Student: The site on this target, an antibiotic biosynthesis monooxygenase family protein from Nocardia, features a tryptophan in a loop near the N-terminus.

The target is: MSGVCAGAPWGYSSDASTDVASTGDSTIDFFELCPESTFESQLEATDGPFTLLDIVVVPEGGVDTAVAAWRETTQFMRQRTGLLRADLYRGTRGSTVLINLAVWESAAALLEAVQDPGFAEVTSGYPAGCRCTRQAMAPVAVAGICVS

The starting minibinder is: LSEEVKRMLEEALEEAGRKARKHPNLITYKVYKLGGEVSKHIDDPELRRLYEELLAAAKAVQAKVKAGEDKDEAMREFERAFRRFARELRRLLA

Predicted structure:
């Protein structure tokens, strides 16, 4: 027995007294764009495949570090059941914005992956001071323009 | 434990039960959230043991939902585990 993990935590490590945007153990500060429609409530309404949108605002000088952290995090997530696709975009002309678009099989699959102890470990590579907002997105069919 | 924390934990317990029944596809997450809140304030071996049983029951429900299979028996097992966990938690909060 390892003995070194005395009092190992049980349960999800995020502070339930704060919204999902702030985990308390993360170097990333999560926030809600739509206070009336929290990310958690969007996941509760999601029954099948959906697109996770992460918008990450990175401190000046930290974008390359954040991209490297995204690589490590995404390599971890690809080993989880249910990640179908992930694409990263960075803002141009010195922008400090990164966007992750990831297609997940289900909200449950995403939540199982973020509950894995390895998730907190790989996300620790993001530079301190990153701010992130998340949405559970669905494609929209617009007649004559695009299909969903 | 302060009376405020006791009230907050009772509310978290009731919310977890209600949300688990309403969103069985996320039942494991709801149990994880509950465990995270409880473990911030209580370090009790019997409660932890009951939590582990509750989590195992939640995972069984979620597996049935994921497979598109009938979840009724797994849900009854979850409800039994939830009642045992809730009873012990309330005893510790008393």
């Amino acid at each position: 027995m390892s003995g070194v993990c005395a009092g190992a935590p049980w349960g999800y490590s995020s502070d339930a007294s704060t919204d999902v945007a702030s985990t308390g153990d993360s170097t990333i500060d999560f926030f809600e764009l739509c206070p009336e429609s929290t990310f958690e409530s969007q996941l509760e309404a999601t029954d099948g495949p959906f697109t996770l949108l992460d918008i990450v605002v990175v401190p000046e000088g930290g974008v390359d570090t954040a991209v490297a952290a995204w690589r490590e995090t995404t390599q971890f997530m690809r080993q989880r059941t249910g990640l179908l696709r992930a694409d990263l975009y960075r803002g141009t002309r010195g922008s400090t914005v990164l966007i992750n678009l990831a297609v997940w099989e289900s909200a449950a699959a995403l939540l199982e992956a973020v509950q894995d102890p390895g998730f907190a470990e790989v996300t620790s590579g993001y530079p301190a001071g990153c701010r992130c907002t998340r949405q559970a997105m669905a494609p929209v069919a617009v007649a004559g323009i695009c299909v969903s | 434990l302060s009376e405020e924390v006791k009230r907050m934990l009772e509310e978290a317990l009731e919310e977890a039960g209600r949300k688990a029944r309403k969103h069985p596809n996320l039942i494991t997450y709801k149990v994880y959230k509950l465990g995270g809140e409880v473990s911030k304030h209580i370090d009790d071996p019997e409660l932890r043991r009951l939590y582990e049983e509750l989590l195992a029951a939640a995972k069984a429900v979620q597996a049935k939902v994921k497979a598109g299979e009938d979840k009724d028996e797994a849900m009854r097992e979850f409800e039994r585990a939830f009642r045992r966990f809730a009873r012990e938690l309330r005893r510790l909060l008393a």

How do they meet?

Tutor: That tryptophan, Trp10, lies against the binder's second and third helices. Nearby, target helices present acidic Glu40, Glu44 and Glu112 beside nonpolar Ala107, Ala108 and Leu111. Every structure and binding effect here is computed, not measured.

Student: Binder Tyr51, in helix 3, rests against target Trp10 and Gly11. What happens to binding with Y51G?

Tutor: Nothing much, by prediction. Glycine only grazes Trp10, the binder shifts, and its Tyr29 and Tyr32 lose contacts with target Tyr12. The contacts don't explain why this costs so little.

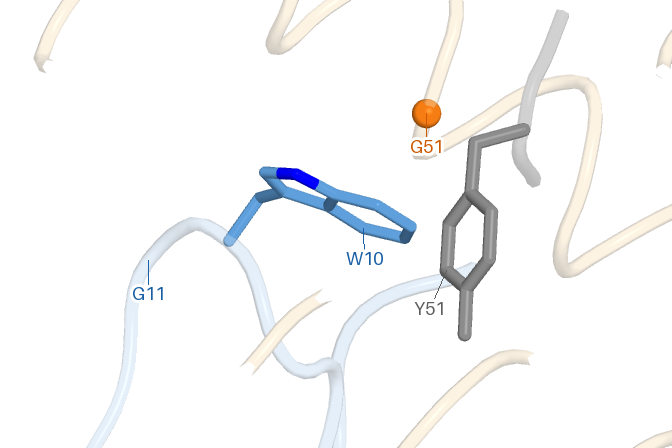
Y51G beside target Trp10 and Gly11, with the old side chain gray, the new one orange and target residues blue. Here and below, any dashes link polar atoms that lie close in one sampled model; the text follows the consensus of the predictions, so the two can differ.

Student: Binder Lys33, in helix 2, forms a salt bridge with target Glu40. Which way does affinity move with K33M?

Tutor: Downward, the model predicts, with no reliable placement for the binder. Methionine is similarly long but uncharged, so the positive charge probably matters.

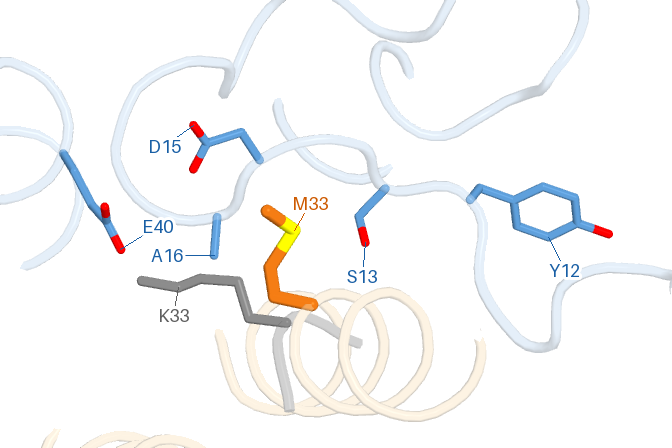
K33M with target residues including Tyr12 and Glu40.

Student: Does G36Y hurt or help? That helix 2 glycine just brushes target Trp10, Gly11 and Tyr12.

Tutor: Neither, as modelled. Tyrosine lies against target Pro9, but the binder moves, losing backbone hydrogen bonds to target Tyr12 and Ala8. Gain and loss may cancel.

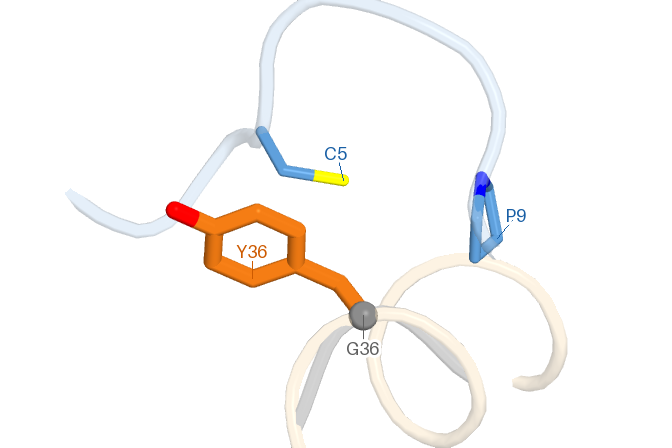
G36Y near target Cys5 and Pro9, with the old binder laid onto the new pose.

Student: Binder Tyr29, in helix 2, contacts target Tyr12 and Leu111 and hydrogen-bonds to Glu40. Is the Y29I variant a weaker or stronger partner?

Tutor: Weaker, it is predicted, and its position is uncertain. Isoleucine remains hydrophobic but lacks the ring's reach and the hydroxyl that likely anchor this spot.

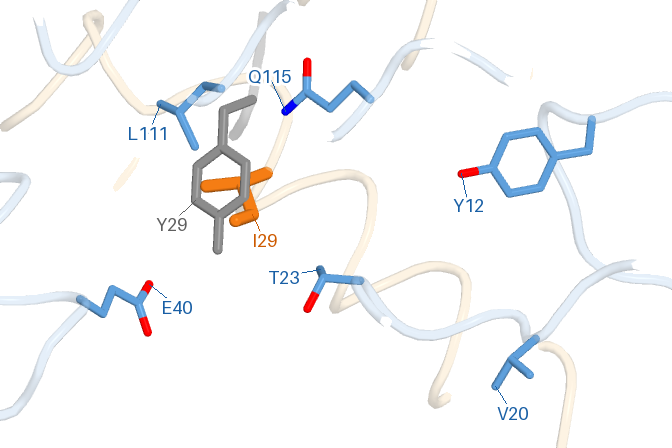
Y29I with target residues including Tyr12, Glu40 and Leu111.

Student: Would Y29R, replacing that same tyrosine, hurt how the binder sticks?

Tutor: Yes, it's predicted to hurt, again without a dependable pose. Arginine could pair with target Glu40, yet apparently neither charge nor greasiness alone replaces a ring with a polar tip.

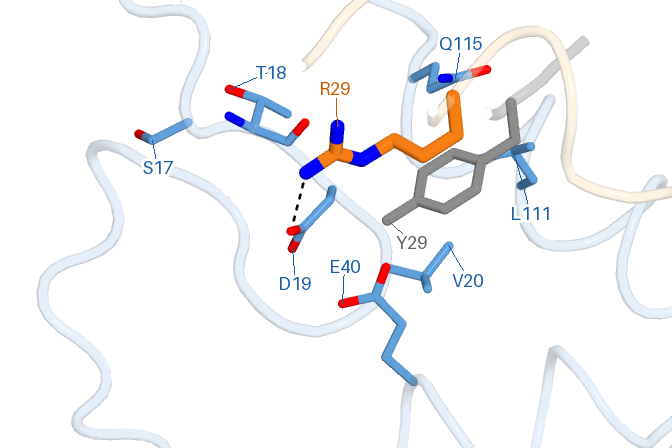
Y29R with target residues including Asp19, Glu40 and Leu111.

Student: Binder Leu26, in the loop before helix 2, nestles against target Glu44, Ala107, Ala108 and Leu111. Gly35, in helix 2, skims target Trp10 and Gly11. Which direction does binding take with L26R plus G35A?

Tutor: Steeply downward in the prediction, with no trustworthy arrangement. Arginine may bury charge in a nonpolar patch, or alanine may crowd the tryptophan loop; either could be responsible.

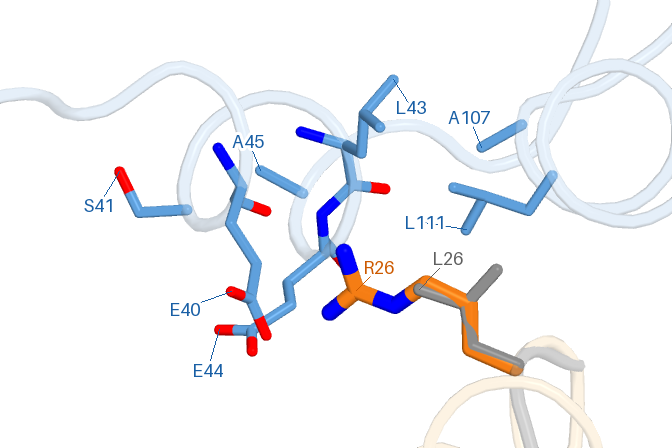
L26R near target Glu44, Ala107 and Leu111, with the variant laid onto the earlier design's pose.

Student: What happens with G35P and K66M together? Besides that glycine, this replaces a helix 3 lysine lightly touching target Thr81 and Glu105.

Tutor: Predicted binding gets weaker, and the model cannot settle on a pose. Proline may disrupt helix 2, while methionine removes a charge near Glu105. Their effects can't be separated.

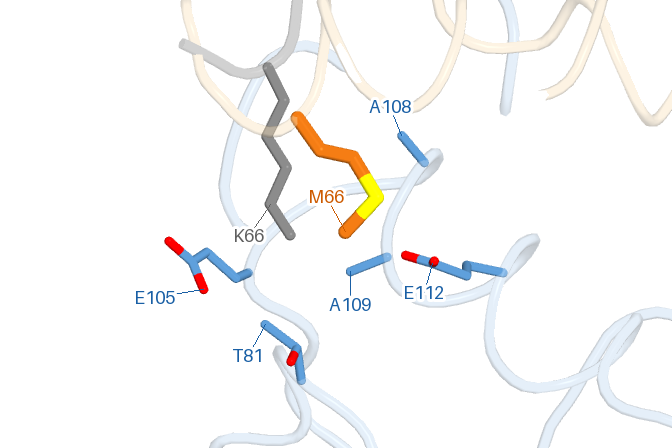
K66M with target residues including Thr81 and Glu105.

Student: Binder Arg48, in helix 3, leans on target Trp10 and hydrogen-bonds to Ala8's backbone. Where does R48W move affinity?

Tutor: Nowhere much, by computation. The new ring meets target Pro9, while binder Tyr32 and Val38 lose contacts along that loop. Arginine's hydrogen bond seems dispensable.

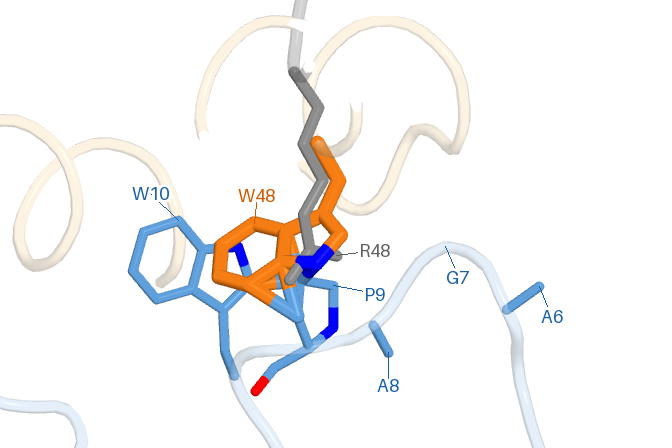
R48W with target residues Ala6 through Trp10.

Student: Binder Lys40, in helix 2, hardly reaches target Ser14. Does K40E hurt or help?

Tutor: Neither is expected. The glutamate only brushes target Cys5, Ser13 and Ser14, so charge probably matters little at this edge.

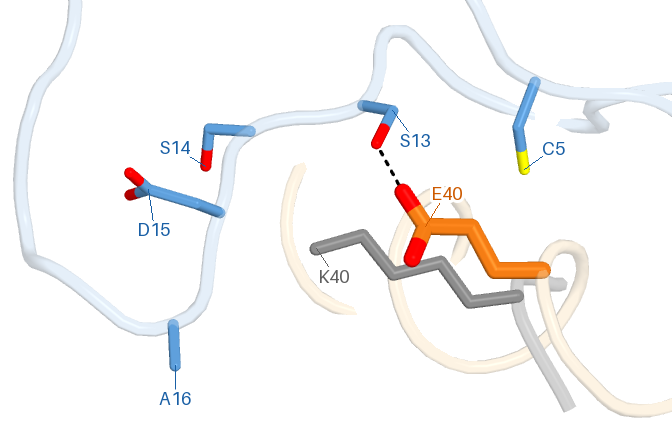
K40E with target residues including Cys5, Ser13 and Ser14.

Student: Binder Asn25, in the loop, has glancing contact with target Thr46, Asp47 and Ala108. Is N25H a weaker or stronger partner?

Tutor: Stronger, according to the model. Histidine lies against target Glu44 and hydrogen-bonds to the backbone of Glu44 and Thr46. That grip seems to outweigh binder Ser39's lost hydrogen bond to target Trp10. This becomes the best design so far, and the next changes build on it.

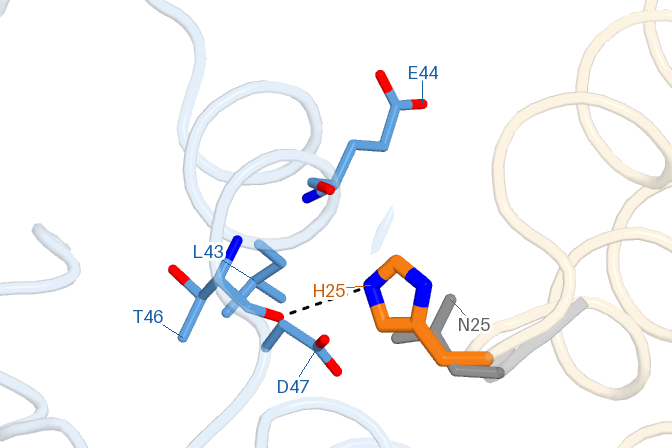
N25H with target Leu43, Glu44, Thr46 and Asp47.

Student: Would L26F with G35L hurt? The leucine now touches target Leu43 too, and the glycine still skims Trp10 and Gly11.

Tutor: Yes, it's predicted to hurt badly, leaving no credible pose. Both replacements add bulk, so crowding is plausible at either position. Every Gly35 substitution so far accompanies another change, leaving its own role unproven.

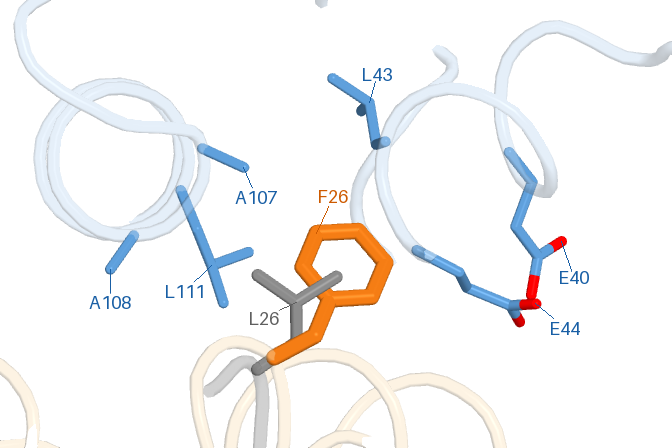
L26F with target residues including Leu43, Ala107 and Leu111.

Student: In helix 2, binder Lys30 makes salt bridges with target Glu40 and Glu44, while Glu37 has no lasting target contact. Which direction does binding take with K30Y plus E37H?

Tutor: Upward: computed binding improves. Tyr30 rests on Glu44 and hydrogen-bonds to it; His37 stays clear of the target. Binder Lys19 and Tyr29 gain a salt bridge and a hydrogen bond, respectively, to Glu40, though binder His23 loses a hydrogen bond to Glu44's backbone. Those partners may compensate for Lys30, and removing Glu37's charge could suit this acidic target. Neither change is isolated, and both enter the best design so far.

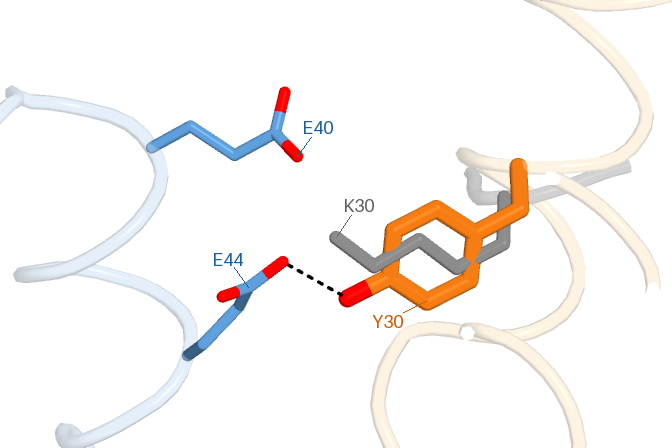
K30Y with target Glu40 and Glu44.

Student: Binder Tyr32, in helix 2, now lies against target Gln115. What happens with Y32R?

Tutor: Predicted binding improves. Arginine keeps that contact, lies along and hydrogen-bonds to target Tyr12, and forms a salt bridge with Glu112. Its long, charged side chain seems suited to linking the target's loop and helix. Binder Tyr29 also gains hydrogen bonds to target Val20 and Gln115, and Lys33 reaches Asp19, though Leu26 leaves Leu43. Y32R joins the best design so far.

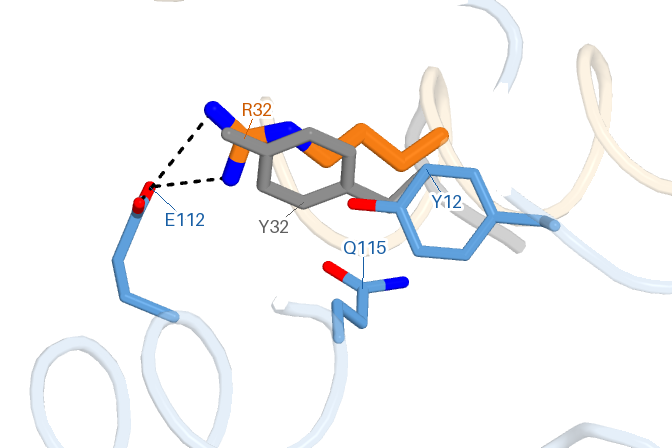
Y32R with target Tyr12, Glu112 and Gln115.

Student: Binder Arg48 still leans on target Trp10. Which way does affinity move with R48L?

Tutor: It is expected to stay put. Leucine covers Trp10 too, although binder Tyr29 loses its hydrogen bond to target Val20. With tryptophan also tolerated, position 48 apparently needs no charge.

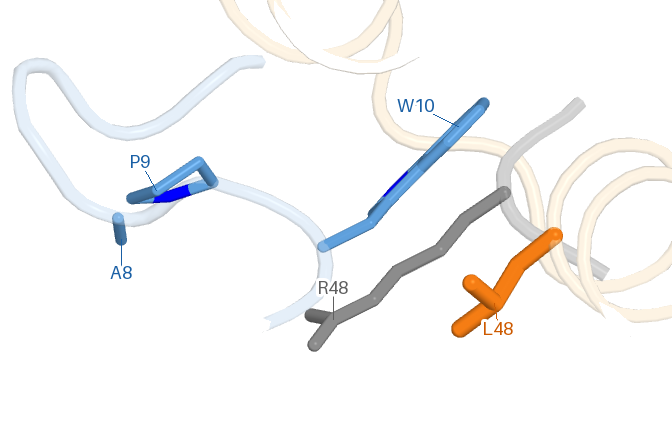
R48L with target Ala8, Pro9 and Trp10.

Student: Binder Glu52 and Ala60, in helix 3, make no persistent target contact. Does E52Y with A60E hurt or help?

Tutor: Neither, the prediction says. Tyr52 rests on target Trp10 and hydrogen-bonds to the backbone of Trp10 and Gly11, while Glu60 stays unengaged. Lost contacts with target Val20 and Ser14 may offset the gain.

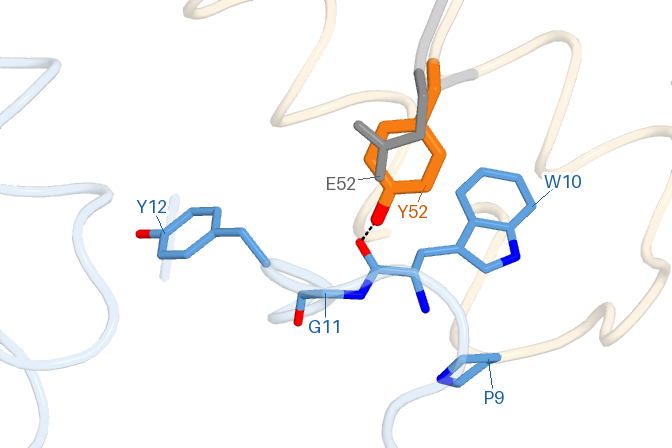
E52Y with target Pro9, Trp10, Gly11 and Tyr12.

Student: Binder Thr28, in helix 2, hydrogen-bonds to target Glu112, and Glu52 remains unengaged. Is T28V with E52Y a weaker or stronger partner?

Tutor: Apparently neither, as modelled. Valine, lacking the hydroxyl, merely grazes target Glu112 and Gln115. Tyr52 again contacts Trp10 and hydrogen-bonds to its backbone, while contacts with target Val20, Asp19 and Ser14 disappear. This may be another even trade.

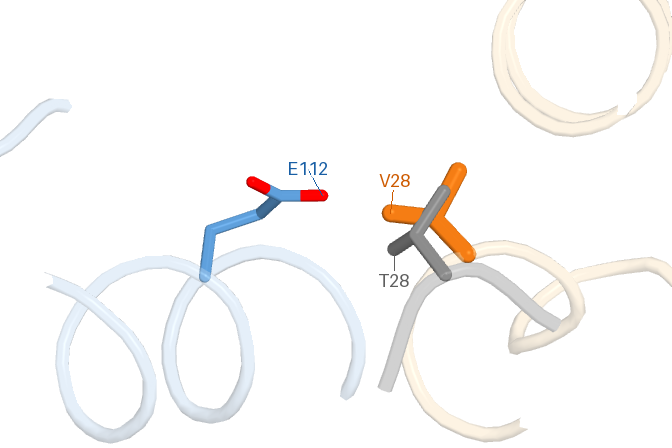
T28V beside target Glu112.

Student: Which design comes out best overall?

Tutor: The one carrying N25H, K30Y, E37H and Y32R. It is predicted to bind far better than the start, with a confidently modelled interface.

Its sequence is: LSEEVKRMLEEALEEAGRKARKHPHLITYYVRKLGGHVSKHIDDPELRRLYEELLAAAKAVQAKVKAGEDKDEAMREFERAFRRFARELRRLLA

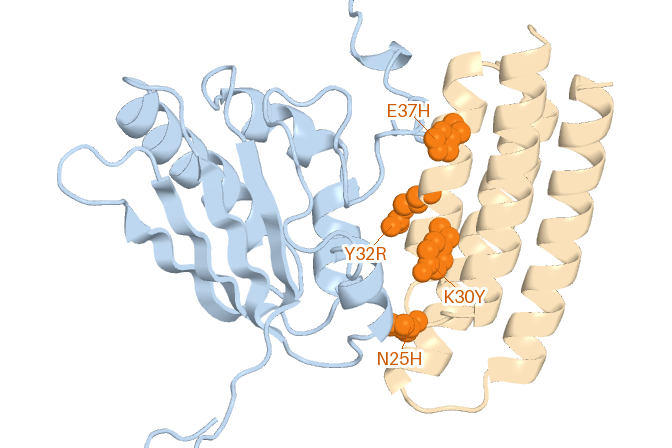
The final complex, with the target pale blue, the binder pale orange and side chains differing from the start as orange spheres.

Student: What does this target want from a binder?

Tutor: The predictions favor a binder loop and second helix that match its acidic and nonpolar patches. That means histidine at 25 for the target backbone at Glu44 and Thr46, tyrosine at 29 for Glu40 and Leu111, arginine at 32 for Glu112 and Tyr12, and lysine at 33 for Glu40. Tyrosine at 30 fits against Glu44, though its benefit is seen only alongside His37.

They argue against removing the ring at 29 or the charge at 33. Keeping the compact, nonpolar Leu26 and tiny Gly35 is prudent, although the evidence comes from paired changes. Binder Val38, Leu47, Arg48 and Tyr51 help cover target Trp10, but positions 48 and 51 tolerate substitution, and new contacts along that loop bring no clear predicted gain.